The target was the bromodomain of histone acetyltransferase GCN5 from Debaryomyces hansenii.

Target sequence: PKRGPHYNFMVTLLSELTNHPSAWPFSTPVNKEEVGDYYDVIKEPMDLSTMESKLENDKYDSFDQFLYDARLIFNNCRSYNADSTTYFKNATKLEKFMNNKIKDS

Starting nanobody, numbered sequentially along the chain: QVQLQESGGGLVQPGGSLRLSCAASGFTFSSSNMYWVRQAPEKGLEWVSTIRHNGGTTYYKDSVKGRFTVSRDNAKNTLYLQMNSLKPEDAAQYYCATPSEGIRSPLGYRGQGTQVTVSS

Co-folded model of the target and the binder:
Amino acid sequence: PKRGPHYNFMVTLLSELTNHPSAWPFSTPVNKEEVGDYYDVIKEPMDLSTMESKLENDKYDSFDQFLYDARLIFNNCRSYNADSTTYFKNATKLEKFMNNKIKDS
Amino acid sequence: QVQLQESGGGLVQPGGSLRLSCAASGFTFSSSNMYWVRQAPEKGLEWVSTIRHNGGTTYYKDSVKGRFTVSRDNAKNTLYLQMNSLKPEDAAQYYCATPSEGIRSPLGYRGQGTQVTVSS
């Protein structure tokens, strides 16, 4: 197979992230028509559906590239939203979940 | 409980001005991004303007840039939209909005809205 050594882990991890209770804000790209300033504030947007597409199209040559995109999701959220919001808190919860899964592997 | 109450709408001639207000309660206003959105008949919600919580930076839909000014008074928990040089295409129900802890949309909470009508 053409897939790298971490492909199966990335597939599993992305599935677990997507199904996590805190993942709902990050499932799809932010709608510019509803949050019109988002793409002026956030220069490297990312979301779980985009990661899934990239994984399916073999765009991750390494686990580090996968982690870079996942961290974009969390860091963009915390950069755009105030720390008192559910969105900010969900990003932190999901990141902690991801880090624990990586540590346990 | 988050509460948002818009006011200041009305009927105005093309080229006229209106100032909208949004009274907010039930959340920490000073720490929240605040948004103006609008909805014309048979259309979806359209983002108009944002004023951010950190530093108060403002952003505008291109079609209203230079004509509309968003501002906030954190001491009064009030958001404003100064609308100048109004055009028929600006006619809509205007809502202020803020994110919600329990809703999937970044614009979770909206008030009842205030109607802006621009006569031809």

All structures and outcomes described here were computed rather than measured, and real binding may differ.

The first candidate carried T50H in the binder's CDR2, and its predicted affinity moved sharply downward. T50 had rested against target D37 and hydrogen-bonded to it. The variant could not be placed reliably on the target, so its contacts were unknown, but a bulky ring may not have fitted where a small hydroxyl-bearing side chain did. The starting design remained the incumbent.

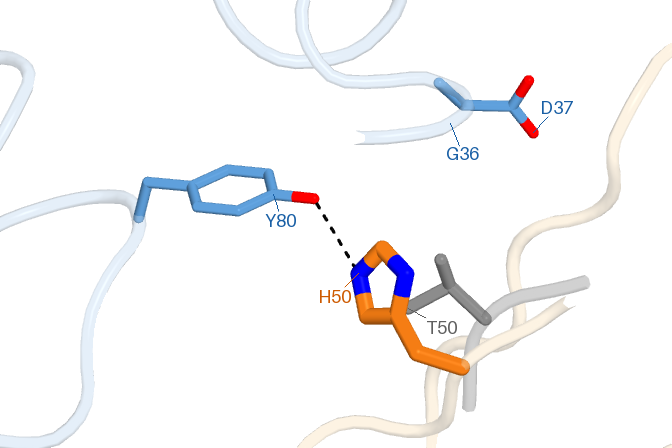
T50H beside target G36, D37 and Y80, with the old side chain in gray, the new one in orange and target residues in blue. The close-ups each come from a single predicted structure, whose polar contacts are dashed; the text counts only contacts that most of the models share.

The R52K variant, also in CDR2, was predicted to bind far less avidly than the incumbent. R52 had formed a salt bridge with target D37, lain against V41 and Y80, and hydrogen-bonded to the backbone of S79 and Y80. The variant gave no dependable model of the complex and was discarded. Lysine kept the charge but probably could not reach several acceptors at once, as arginine's guanidinium group can.

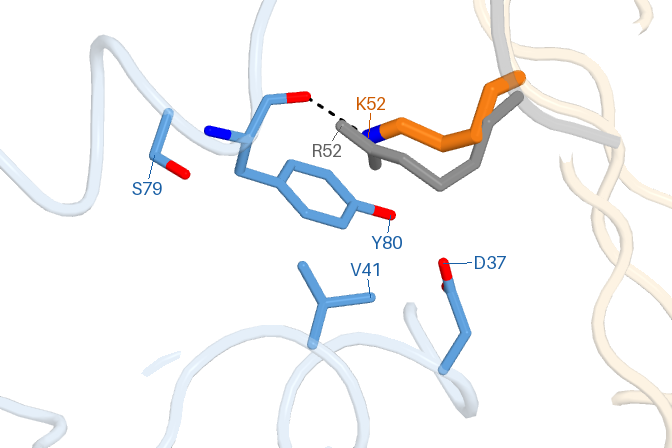
R52K with target D37, V41, S79 and Y80.

When Y35D was made in CDR1, computed binding went down steeply. Binder Y35 had hydrogen-bonded to target Y80, whereas no trustworthy binding geometry emerged with aspartate. The shorter side chain presumably fell short of that partner and brought a negative charge near target D37. Tyrosine was retained.

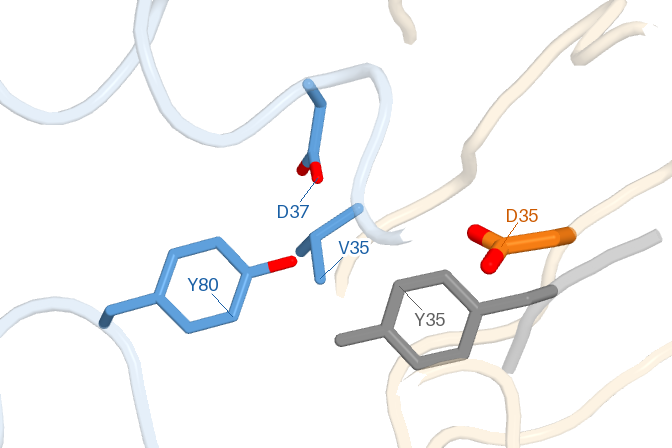
Y35D with target V35, D37 and Y80.

Under F29V in CDR1, predicted affinity moved strongly upward. Neither phenylalanine nor valine made lasting contact with the target, so the contacts did not explain the gain. Position 29 usually supports CDR1 from within, and a change in loop conformation was one possible cause. This candidate became the incumbent.

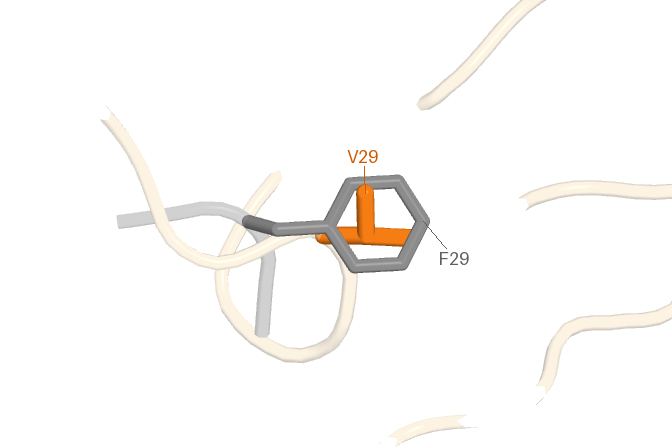
F29V, with no target residue near enough to be drawn.

The I103Y variant in CDR3 was expected to bind about as well as the incumbent. The backbone of I103 had hydrogen-bonded to target Y87. Tyrosine found no consistent partner, and the backbone of binder R104 took over the bond. That exchange may have cushioned the change, although binder P99 and R104 lost their packing against target Y87 and W24, respectively. The substitution was not kept.

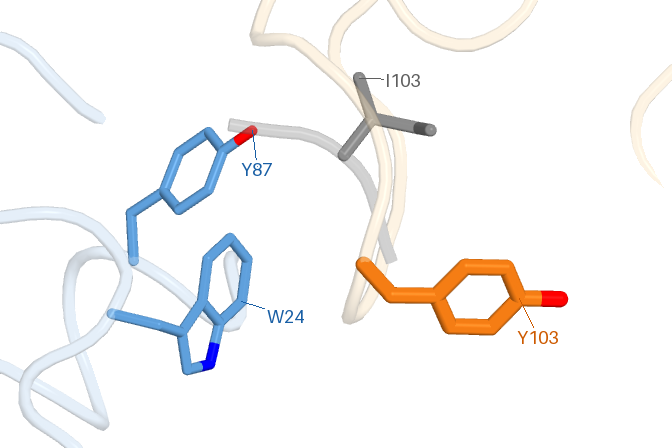
I103Y with target W24 and Y87.

With R52M in the binder, modelled binding fell a long way. Methionine still lay against target V41 and Y80 but lacked arginine's salt bridge and hydrogen bonds. Binder H53 gained a hydrogen bond to the backbone of target Y80, while binder W47, P99 and R104 lost contacts with target E33, Y87 and W24, respectively. Hydrophobic packing alone seemed insufficient here, and arginine stayed.

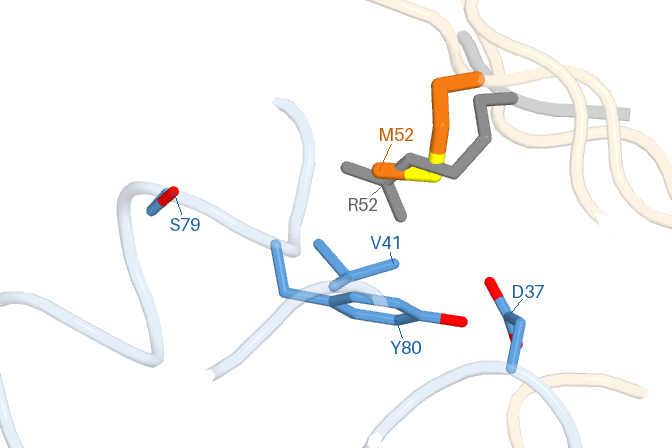
R52M with target D37, V41, S79 and Y80.

Under R104H in CDR3, computed affinity hardly moved. In the incumbent, R104 had leaned on target W24 and hydrogen-bonded to target T28. Histidine only grazed W24, and the backbone bond from binder I103 to target Y87 disappeared. These contacts apparently contributed little on balance, and the incumbent stood.

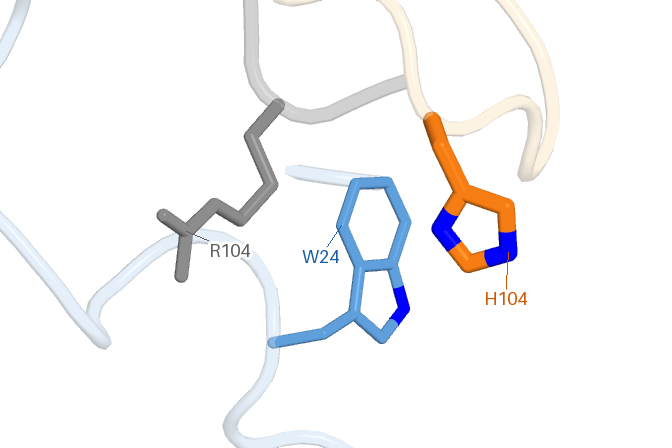
R104H with target W24, the old binder superimposed on the new pose.

The G102E variant in CDR3 was likely to bind about as avidly as the incumbent. Glycine had only brushed target W24, and glutamate made no persistent contact. Binder I103 again lost its backbone bond to target Y87 without evident cost, suggesting that the bond was dispensable. Glycine was retained.

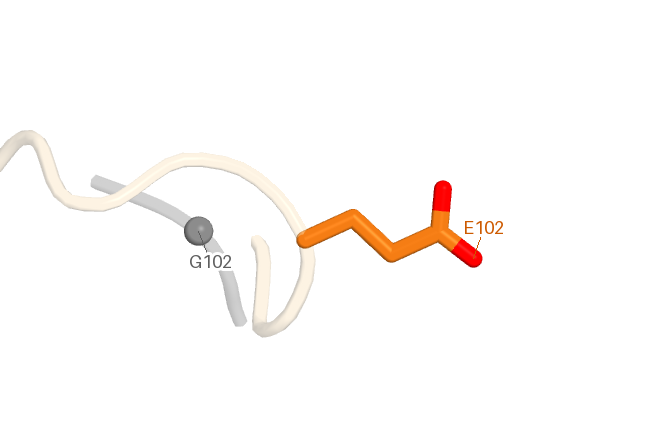
G102E, with no target residue near enough to be drawn.

When Y59M was made in CDR2, predicted binding went down. Both side chains lay against target D37, D40 and V41, so no missing partner accounted for the decline. A flat, rigid ring may have covered this surface better than flexible methionine. The candidate was set aside.

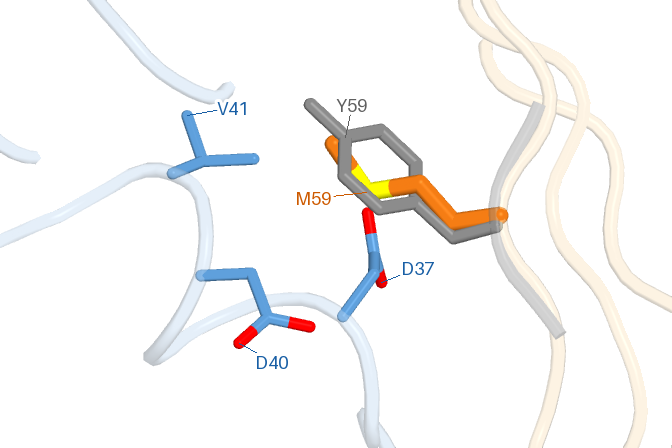
Y59M with target D37, D40 and V41.

Under S32Q in CDR1, modelled affinity moved upward. Serine had made no stable contact, whereas glutamine hydrogen-bonded to target S84. The longer side chain plausibly carried a polar group across a gap that serine could not span. S32Q joined F29V in the incumbent.

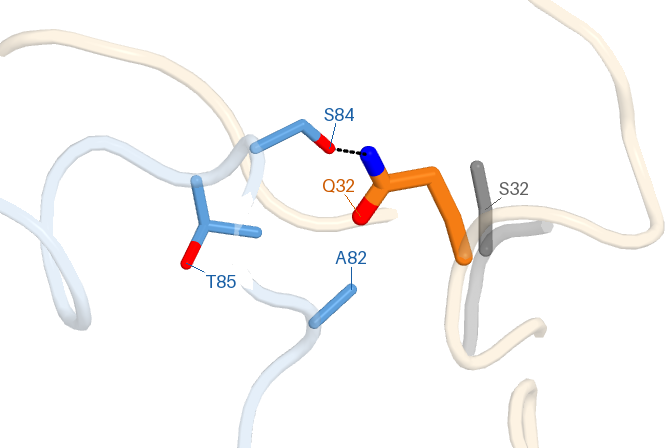
S32Q with target A82, S84 and T85.

The R104Y variant was predicted to bind about as well as this new incumbent. Tyrosine preserved arginine's packing against target W24, extended it to target P25, and formed a backbone hydrogen bond to target Y87. Together with R104H, this suggested a tolerant position where extra contacts need not bring an advantage. The substitution was not adopted.

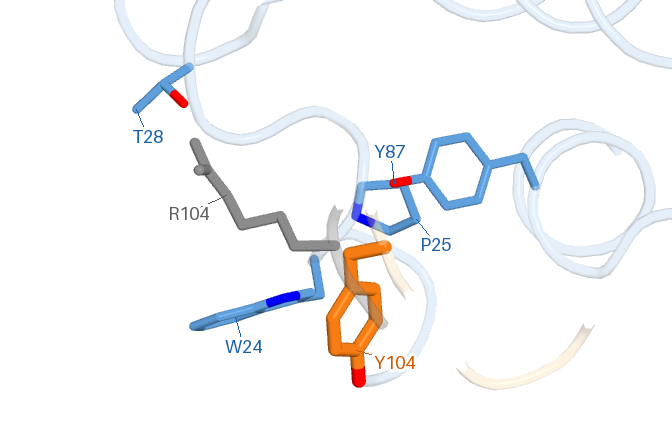
R104Y with target W24, P25, T28 and Y87.

With P106Y in CDR3, computed binding went up. Proline had touched only target V35, but tyrosine nestled among target V30, V35, Y80 and Y87. Its backbone also hydrogen-bonded to Y87, while that of binder I103 ceased to do so. The larger ring probably filled this hydrophobic site more completely, and removing proline may have helped the backbone adjust. P106Y was carried forward.

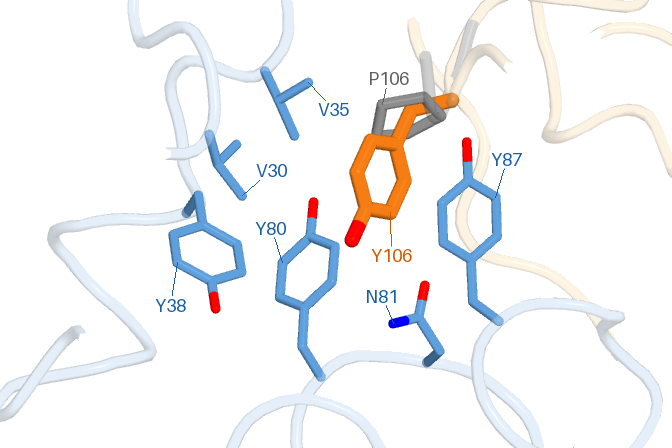
P106Y with target V30, V35, Y38, Y80, N81 and Y87.

Under R52S, predicted affinity dropped sharply. Serine kept none of arginine's contacts, and the binder shifted on the target. Binder H53 gained hydrogen bonds to the backbone of target S79 and N81, and binder R104 met target Y80. However, binder Y35 lost its packing against target V35, and binder W47 lost contacts with target E33 and E34. Arginine thus appeared to help fix the binder's orientation, and it was retained.

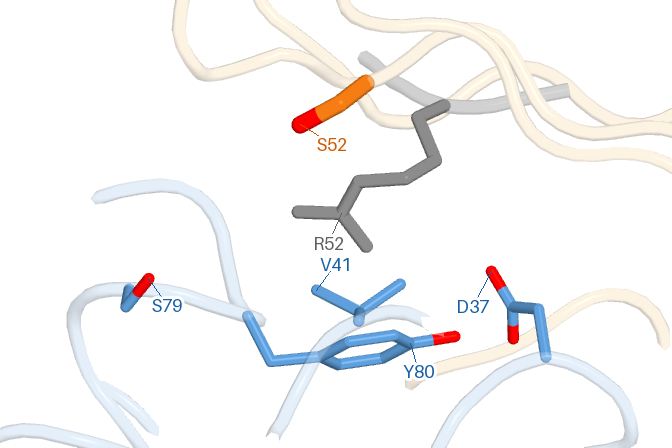
R52S with target D37, V41, S79 and Y80.

The E101L variant in CDR3 was expected to bind less avidly than the incumbent. Glutamate had made glancing contact with target S84 and T86, and leucine only skimmed T86. Such faint contacts explained little, although a hydrophobic side chain may have suited this polar edge poorly. The incumbent was unchanged.

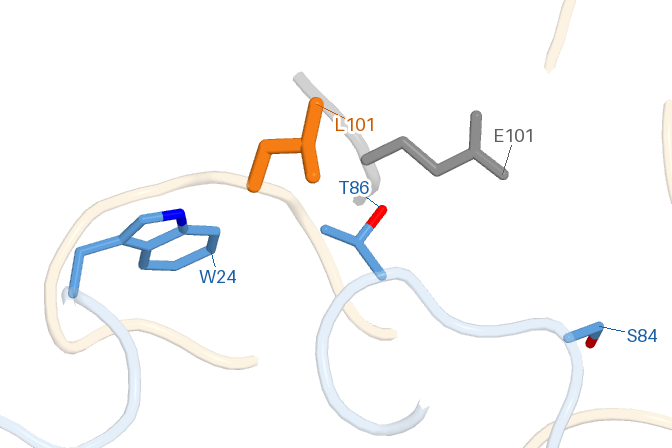
E101L with target W24, S84 and T86.

When Y106R was made in the binder, modelled binding went down. Arginine kept the packing against target V35 and Y87 and the backbone bond to Y87, but no longer engaged target V30 or Y80. Binder G102 gained a backbone bond to target T86, while binder W47 lost its packing against target E34. The site seemed to prefer an aromatic ring to a long, charged chain, and tyrosine stayed.

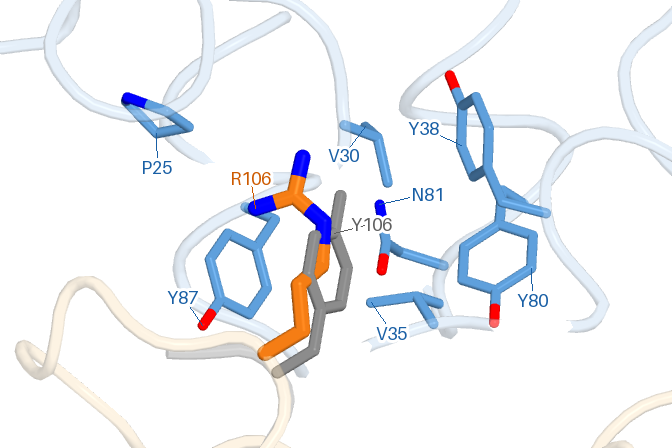
Y106R with target P25, V30, V35, Y38, Y80, N81 and Y87.

Under P99G in CDR3, computed affinity moved downward. Proline had rested against target Y87, whereas glycine held no contact. The loss of that packing, perhaps with added flexibility near the base of the loop, could have accounted for the decline. The substitution was rejected.

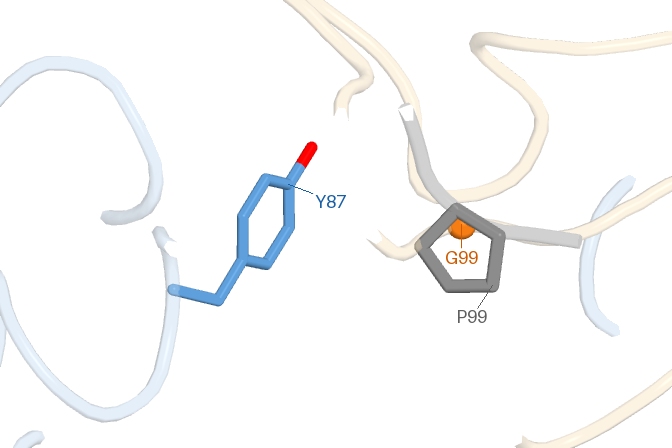
P99G with target Y87.

The R52L variant was predicted to bind far less avidly than the incumbent. Of arginine's partners, leucine kept only target V41, and the binder changed position. Binder G102 and R104 now contacted target Y87, and binder Y106 hydrogen-bonded to the backbone of target G36, but binder Y35 and W47 lost the same contacts as with R52S. Lysine, methionine, serine and leucine had all fared much worse, implying that the site needed arginine's combination of reach, charge and hydrogen bonding. The incumbent was kept.

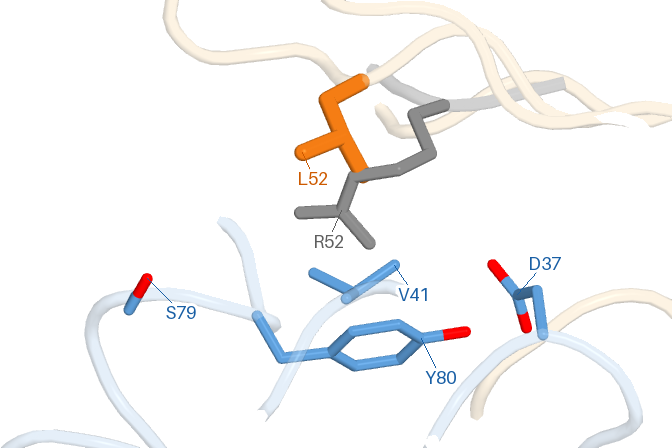
R52L with target D37, V41, S79 and Y80.

The best design overall combined F29V, S32Q and P106Y. Its interface was modelled with confidence, and it was predicted to bind far more avidly than the starting nanobody.

Final sequence: QVQLQESGGGLVQPGGSLRLSCAASGFTVSSQNMYWVRQAPEKGLEWVSTIRHNGGTTYYKDSVKGRFTVSRDNAKNTLYLQMNSLKPEDAAQYYCATPSEGIRSYLGYRGQGTQVTVSS

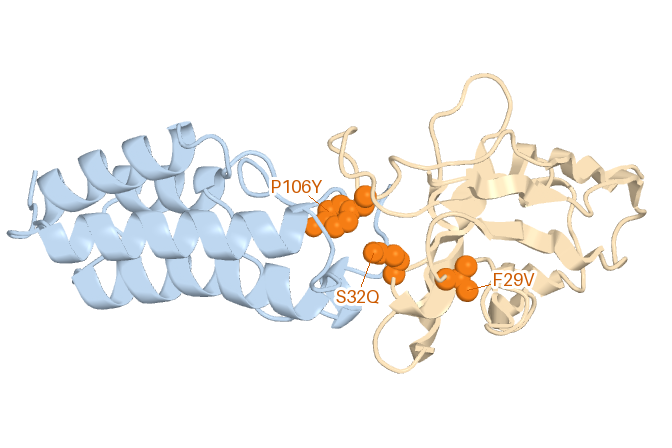
The whole final complex, with the target in pale blue, the binder in pale orange and the side chains that differ from the start as orange spheres.

Against this target, the predictions favored a polar core built around binder R52, which joined target D37 to the backbone of target S79 and Y80. Beside it they favored the small hydroxyl-bearing T50 and the long hydroxyl-bearing Y35 of the binder, directed at target D37 and Y80, respectively. Rings were preferred for packing: binder Y106 among target V30, V35, Y80 and Y87, binder P99 against target Y87, and binder Y59 over target D37, D40 and V41. Binder Q32 supplied the reach to bond with target S84, and binder V29 was favored without making direct contact. Binder W47 also lay in the interface but was never varied.

The predictions argued most strongly against replacing binder R52, or placing histidine at 50 or aspartate at 35. They also disfavored methionine at 59, glycine at 99, leucine at 101 and arginine at 106. Binder positions 102 to 104 tolerated the substitutions tried, but none brought a predicted gain.